Designing a nanobody against an HPt domain-containing protein from a Planctomycetota bacterium

Target sequence: MGEDNRNPQEPIGSELVREDASFADIVVQFVEGLDGRLARMEEAMRAGDFEALRVAAHQLKGTGAGYGYPVLTERARELEQFAKSRTLDECANALAELKETCERVVVDANQ

Starting nanobody, numbered sequentially along the chain: QVQLVESGGGLVQPGGRLRLSCAASGFTSFLESIQWYRQSPGTERELVAAIFFLGGEVDYGDSVKGRFTISRDNAKTTVYLEMNSLKPEDTATYYCSADIFAPDYWGRGTQVTVSS

Co-folded model of the target and the binder:
């Protein structure tokens, strides 16, 4: 019954699936893996391990746009840059934005 | 079982060349990327090169751009790192890593030594 539950953040669908639905299965696997990627980044943050954080961000930067999520590549690029500079507060903010973006990701926004 | 086997390391003189191979097997899910990292004792590991299979992008660490080239064979089961103009600073253990949606997989590493 919550009216606030009826007005979620606009979902972000895959541009790849939108153009060619035959990619849906592989994009599902990518989307299902996002929680694991976020967990690795959060553990790196807790440990102060900027190298591990940079590696994880680099991997998502390299794959996001290919699965049809250019916004994920953009968020990961920002996090990677802050991890390279070892600026903890900026990394925390960038990771929070990446998490919020990941929560909006769906395979097909129109289906 | 996922396996990554590096080969091709060795001792080479400055200015020399080496080609590393990463043979990947045992994947039951889509392999997203193969990456090369290196590490010397007392240092953090450093990204050397990456190849991302969906979209076909490649990326290089700043210290190796223009000298190293990453590629894959036609079967897409082996990834190569061509290393040219090697410097003593390139001395390290080189590891390949495979990214499959969440957990990373790492090889055991191959030693590259560039001795002046």
């Amino acid at each position: 019954m919550g009216e606030d539950n009826r007005n979620p953040q606009e979902p972000i669908g895959s541009e790849l699936v939108r153009e060619d639905a035959s990619f849906a299965d592989i994009v599902v696997q990518f989307v299902e893996g996002l929680d694991g990627r976020l967990a690795r980044m959060e553990e790196a943050m807790r440990a102060g391990d900027f190298e591990a954080l940079r590696v994880a961000a680099h991997q998502l930067k390299g794959t996001g746009a290919g699965y049809g999520y250019p916004v994920l590549t953009e968020r990961a690029r920002e996090l990677e840059q802050f991890a390279k500079s070892r600026t903890l507060d900026e990394c925390a903010n960038a990771l929070a934005e990446l998490k919020e973006t990941c929560e909006r990701v769906v395979v097909d926004a129109n289906q | 079982q996922v396996q990554l086997v590096e080969s091709g390391g060795g001792l080479v003189q400055p200015g020399g060349r080496l080609r590393l191979s990463c043979a990947a097997s045992g994947f039951t899910s889509f392999l997203e990327s193969i990456q090369w990292y290196r590490q010397s004792p007392g240092t953090e590991r450093e990204l050397v090169a990456a190849i991302f299979f969906l979209g076909g992008e490649v990326d290089y660490g700043d210290s190796v751009k223009g000298r190293f080239t990453i590629s894959r064979d036609n079967a897409k089961t082996t990834v190569y790192l061509e290393m040219n103009s090697l410097k003593p600073e390139d001395t390290a253990t080189y590891y390949c890593s495979a990214d499959i949606f969440a957990p990373d997989y790492w090889g055991r590493g191959t030693q590259v030594t560039v001795s002046s």

All structures and binding effects here are model predictions, and experiments might show something different.

Problem: The binder's Asp99, in CDR3, forms a salt bridge with the target's Arg37. What does Asp99Thr do?

Solution: Predicted affinity is about the same, so the starting design remains the baseline. Thr99 only grazes target Arg37 and Gln59. The binder's Glu32 also pairs with Arg37, which may cushion the loss.

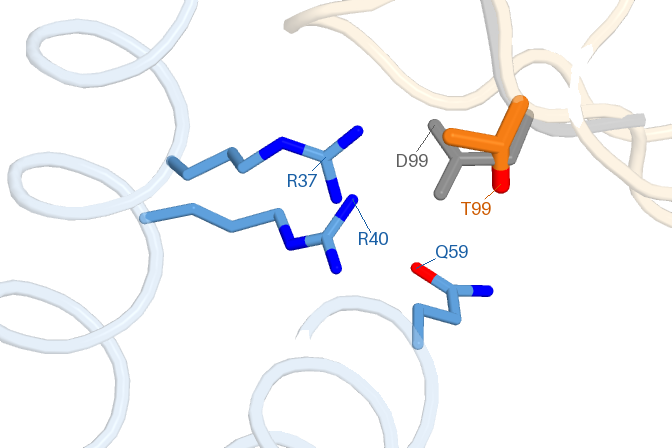
Asp99Thr near target Arg37, Arg40 and Gln59, with the old side chain gray, the new one orange and target residues blue. Dashes in these pictures mark polar contacts in a single prediction; some don't hold up in repeat predictions, and the text doesn't count them.

Problem: In CDR1, Glu32 pairs with target Arg37 and rests against Thr63 and Tyr67. How does Glu32Gln fare?

Solution: The change is expected to enhance affinity and enters the baseline. Gln32 packs against target Tyr67 and hydrogen-bonds to it. A neutral amide probably tolerates this partly buried spot better than a charge does.

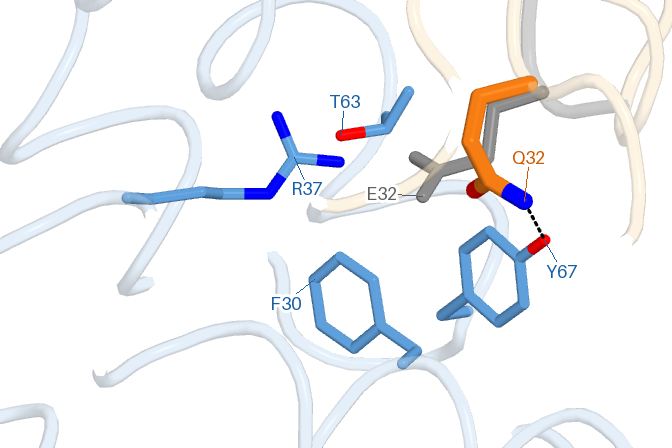
Glu32Gln with target Phe30, Arg37, Thr63 and Tyr67.

Problem: With the binder's Gln32 now bonded to target Tyr67, what follows from Gln32Phe?

Solution: It is predicted to destabilize the complex greatly, and Gln32 stays. No reliable binding pose emerges. The ring cannot make the amide's hydrogen bond and may be too bulky.

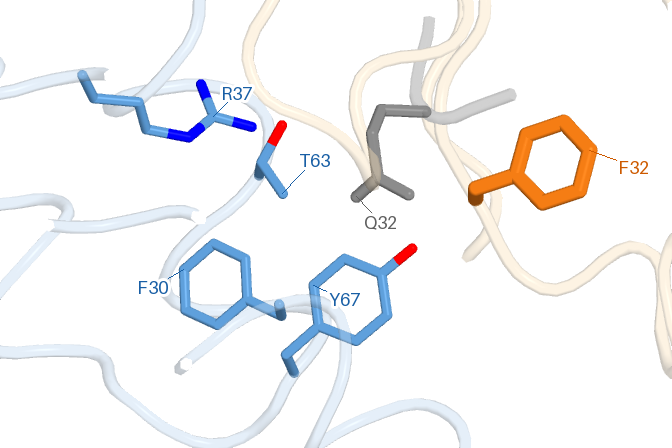
Gln32Phe with target Phe30, Arg37, Thr63 and Tyr67.

Problem: In CDR1, Ser29 has no steady contact and Phe30 brushes target Gln29 and Tyr67. In CDR3, Phe101 lies against target Gln29 and Phe30. What happens with Ser29Lys, Phe30Pro and Phe101Asn together?

Solution: The trio is expected to enhance affinity greatly, and all three carry forward. Lys29 grazes target Gln29, Pro30 packs against it, and Asn101 hydrogen-bonds to its backbone while touching target Gly33. Smaller residues at 30 and 101 may let the loops settle closer, though no single change can take the credit.

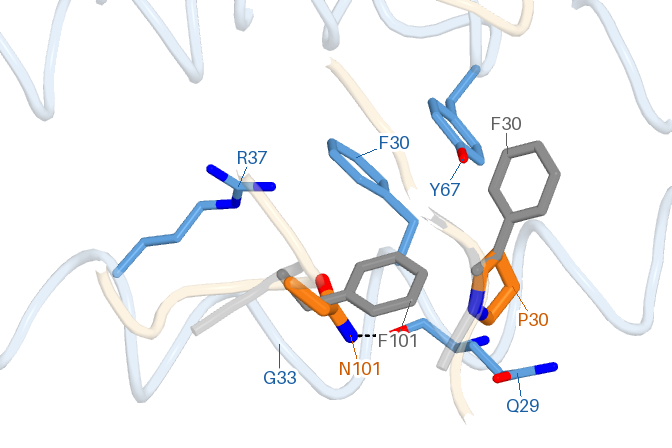
Phe101Asn and Phe30Pro with target Gln29, Phe30, Gly33, Arg37 and Tyr67.

Problem: Phe52, in CDR2, covers target His58, Gly62 and Thr63. What is the effect of Phe52Trp?

Solution: This step is expected to hurt, so Phe52 remains. Trp52 keeps that packing and adds hydrogen bonds to target Thr63 and the backbone of target Gln59. These contacts do not explain the result; perhaps the larger ring fits with some strain.

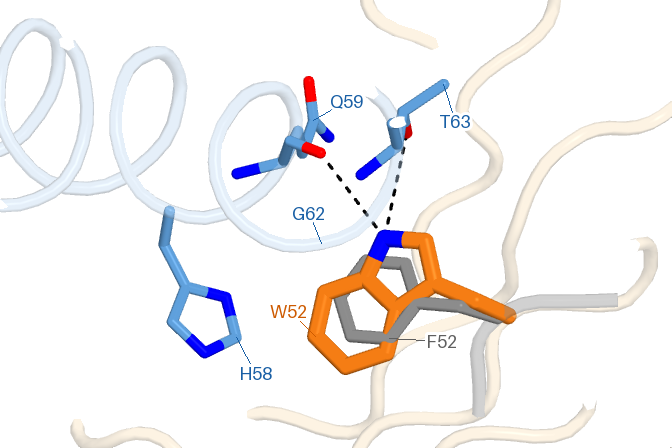
Phe52Trp with target His58, Gln59, Gly62 and Thr63.

Problem: Asp104, in CDR3, makes a salt bridge with target Arg40. Where does Asp104Asn lead?

Solution: It is predicted to stabilize the complex and joins the baseline. Asn104 hydrogen-bonds to target Gln59, and the binder's Ala102 gains packing against target Gly33. Releasing the charge pair may let CDR3 lie more snugly on the helix.

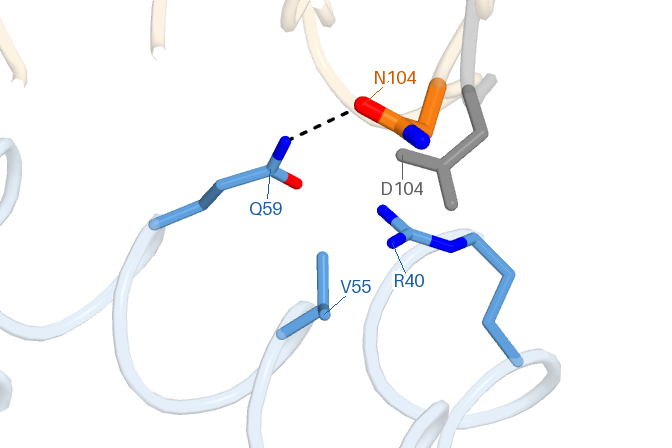
Asp104Asn with target Arg40, Val55 and Gln59.

Problem: The binder's Pro30 touches target Gln29, Phe52 spans target His58, Gln59, Gly62 and Thr63, and Asn104 bonds to target Gln59. What comes of Pro30Tyr, Phe52Tyr and Asn104Ile?

Solution: A large reduction in affinity is expected, and none is kept. Tyr30 reaches target Ile26 as well as Gln29, and Tyr52 hydrogen-bonds to His58. Ile104 can only pack against Gln59, and the binder's Ala102 loses a backbone hydrogen bond to target Arg40. The lost CDR3 bonds may matter, but the changes cannot be separated.

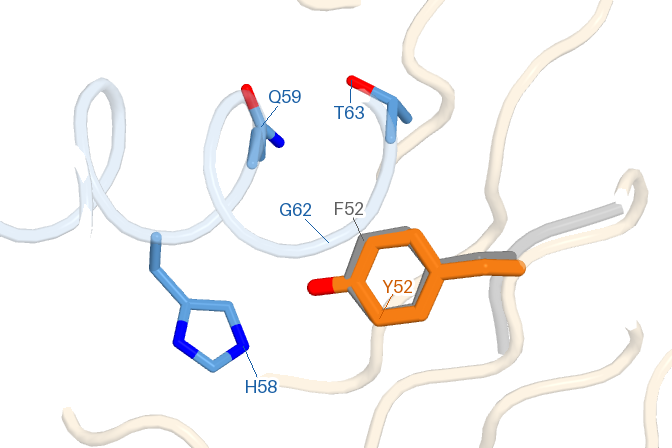
Phe52Tyr with target His58, Gln59, Gly62 and Thr63.

Problem: Ser33 in CDR1 and Ser97 in CDR3 lightly touch target Gln59, while Asp99 packs against it and pairs with target Arg37. How do Ser33Gly, Ser97Asp and Asp99Gly work together?

Solution: They are predicted to destabilize the complex severely, leaving the baseline as it is. The variant has no dependable pose. Gly99 cannot form the salt bridge, and two new glycines could loosen the loops.

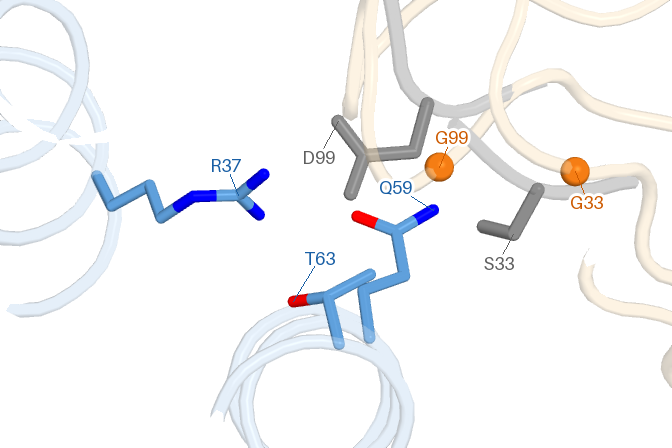
Asp99Gly and Ser33Gly, laid onto the baseline pose, with target Arg37, Gln59 and Thr63.

Problem: The binder's Asn101 hydrogen-bonds to the backbone of target Gln29. What does Asn101Arg bring?

Solution: It is expected to hurt badly and is dropped. Arg101 forms a salt bridge with the target's Glu32, but the binder's Ala102 loses target Gly33 and Arg40, and Phe52 loses target Gln59. The long side chain probably pulls CDR3 out of its close fit.

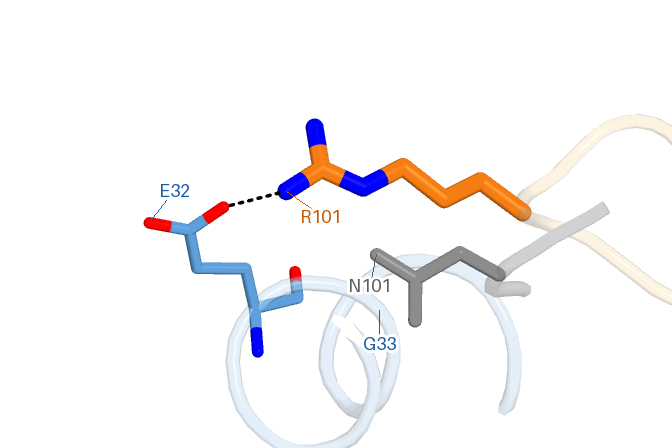
Asn101Arg, with the old binder laid onto the new pose, beside target Glu32 and Gly33.

Problem: Asp59, in the binder's CDR2, hydrogen-bonds to target His58. How does Asp59Gln compare?

Solution: Affinity is expected to fall sharply, so Asp59 stays. The glutamine keeps the hydrogen bond and the binder's Asn101 gains target Gly33, but Ala102 loses that residue and Phe52 loses target His58 and Gln59. Extra length may shift the binder, and a negative charge may better suit nearby target Lys61.

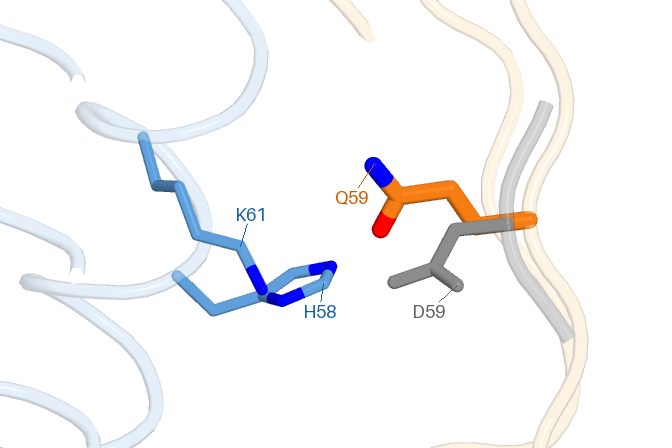
Asp59Gln with target His58 and Lys61.

Problem: In CDR3, Ala98 grazes target Gln59, Asp99 pairs with target Arg37, and Asn101 bonds to the backbone of target Gln29. What results from Ala98Thr, Asp99Asn and Asn101Phe?

Solution: The set is expected to reduce affinity greatly and is not adopted. No trustworthy pose is found. Removing both the charge at 99 and the amide at 101 plausibly leaves the loop unanchored.

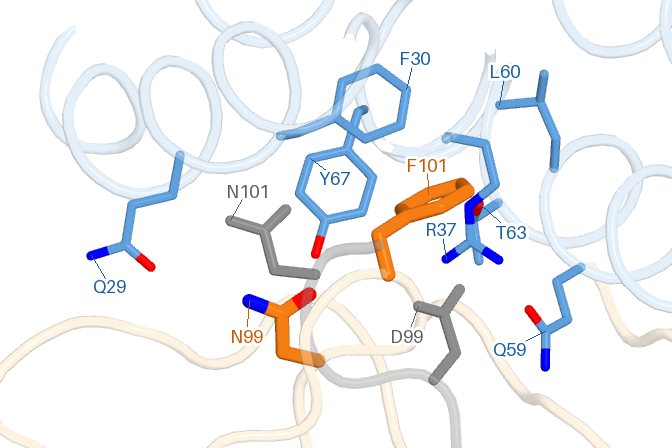
Asn101Phe and Asp99Asn with target Gln29, Phe30, Arg37, Gln59 and Tyr67.

Problem: The binder's Asp99 still pairs with target Arg37 and packs against Gln59. What does Asp99Thr do on the present baseline?

Solution: This time it is predicted to destabilize the complex greatly, and Asp99 is retained. Thr99 hydrogen-bonds to target Gln59, while the binder's Asp59 gains target Lys61 and Asn101 gains Gly33. However, binder residues Pro30, Glu44 and Arg45 lose contacts with target Gln29, Arg54 and Glu51, respectively. With binder positions 32 and 104 now neutral, Asp99 has probably become the key partner for the arginine patch.

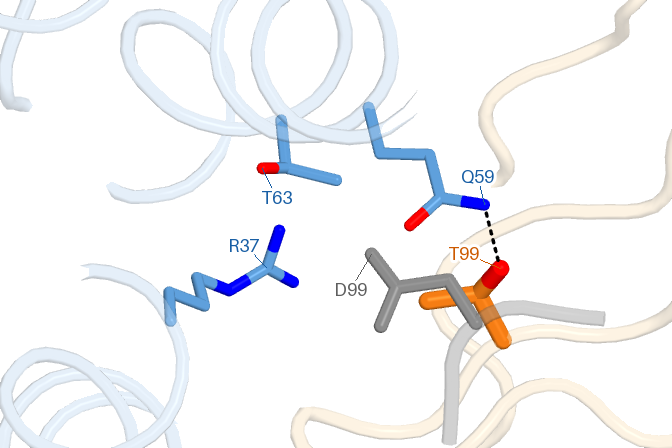
Asp99Thr with target Arg37, Gln59 and Thr63.

Problem: The binder's Ser33 makes only glancing contact with target Gln59. What about Ser33Gly alone?

Solution: It is expected to reduce affinity, so Ser33 stays. The glycine has no steady contact. The binder's Asp59 gains target Lys61 and Asn101 gains target Gly33 and Arg37, but Ala102 loses Gly33 and Arg40, and Trp106 loses Val55. Serine may help hold the neighboring loops in shape.

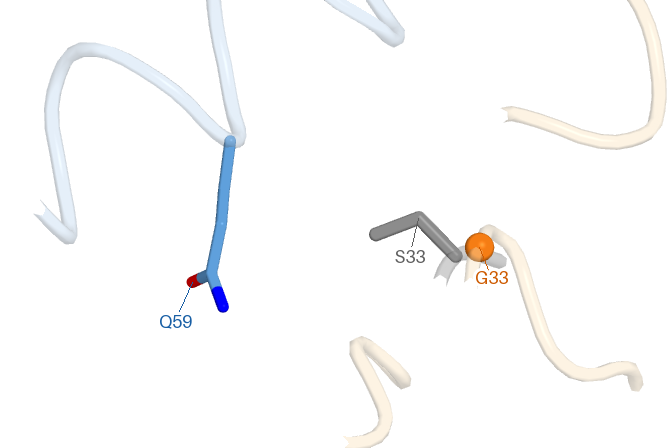
Ser33Gly with target Gln59.

Problem: The binder's Asp99 sits against target Arg37 and Gln59. How does Asp99Tyr perform?

Solution: It is expected to hurt considerably, and the baseline stands. No convincing pose appears. Tyrosine lacks the negative charge and may also crowd the site.

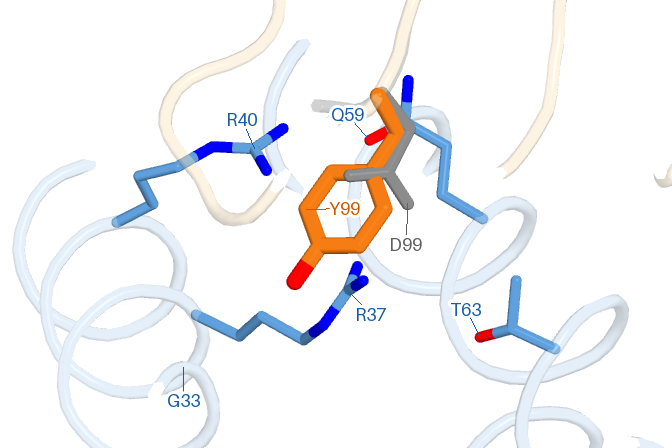
Asp99Tyr, laid onto the baseline pose, with target Gly33, Arg37, Arg40, Gln59 and Thr63.

Problem: What if the same aspartate, paired with target Arg37, is changed by Asp99Ser?

Solution: The predicted result is a much less stable complex, so Asp99 remains. Again the pose is unreliable. Since small, medium and large neutral residues all do poorly on this baseline, the missing charge is the likeliest cause.

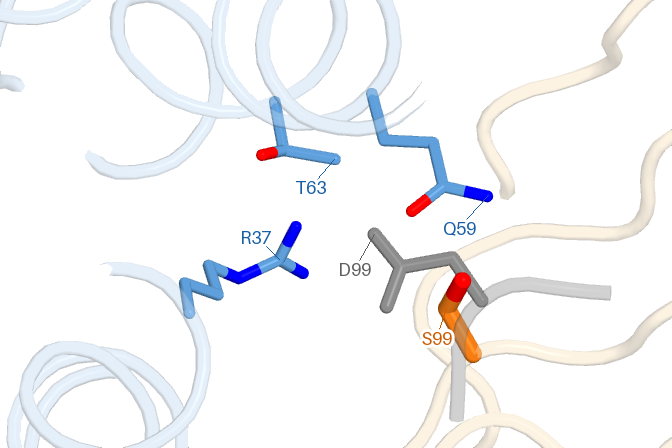
Asp99Ser with target Arg37, Gln59 and Thr63.

Problem: The binder's Phe52 covers target His58, Gln59, Gly62 and Thr63, Asp59 bonds to His58, and Asn101 bonds to the Gln29 backbone. What do Phe52Trp, Asp59Asn and Asn101Tyr do together?

Solution: They are expected to reduce affinity greatly and are set aside. No pose can be assigned with confidence. Each position has already proved sensitive to a single change, so any of the three could contribute.

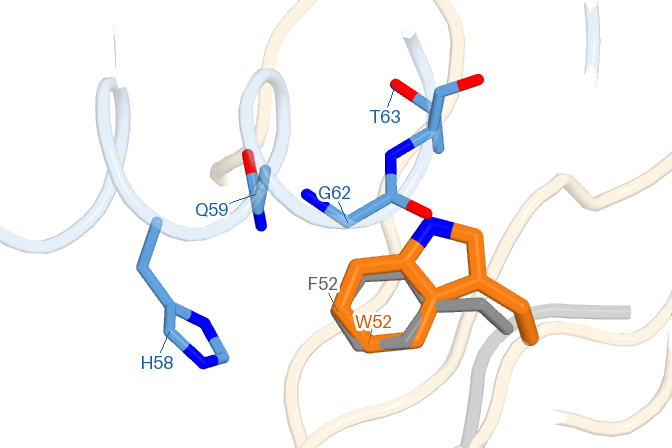
Phe52Trp, laid onto the baseline pose, with target His58, Gln59, Gly62 and Thr63.

The best design carries Ser29Lys, Phe30Pro, Glu32Gln, Phe101Asn and Asp104Asn. It has a confidently modelled interface and is expected to bind much more strongly than the starting nanobody.

Final sequence: QVQLVESGGGLVQPGGRLRLSCAASGFTKPLQSIQWYRQSPGTERELVAAIFFLGGEVDYGDSVKGRFTISRDNAKTTVYLEMNSLKPEDTATYYCSADINAPNYWGRGTQVTVSS

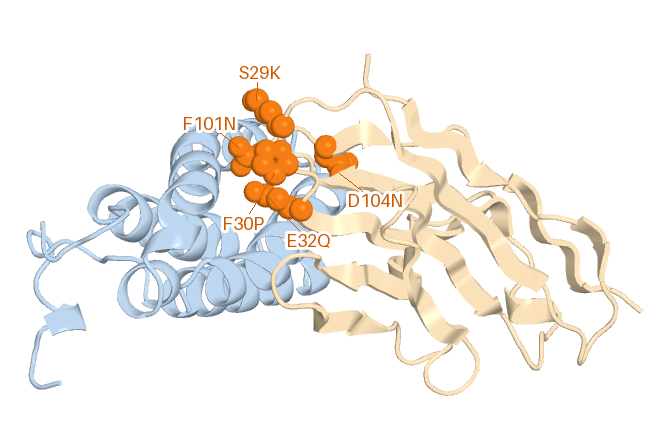
The final complex, with the target pale blue, the binder pale orange and the side chains that differ from the start as orange spheres.

For this target, the predictions favor an aspartate at binder position 99 facing target Arg37, accompanied by neutral amides: Gln32 for target Tyr67 and Arg37, Asn101 for the Gln29 backbone, and Asn104 for Gln59. Compact Pro30 and Ala102 lie close against the helix bearing target Gln29 and Gly33, with Ser33 apparently in a supporting role.

Around target His58 and Gly62, they favor the binder's Phe52 and the short, acidic Asp59. Other binder contacts go unvaried: Leu54 meets target Ile26, Gly66 and Tyr67, Tyr37 and Trp106 meet Val55, Leu47 meets His58, and Glu44 and Arg45 engage Glu51, Arg54 and Arg86.

The predictions argue against bulkier side chains at binder positions 32, 52, 59 and 101, glycine at 33, and removing the charge at 99 once 32 and 104 are neutral. A new hydrogen bond or salt bridge is no assurance of better predicted binding, especially when it costs the close fit of CDR3.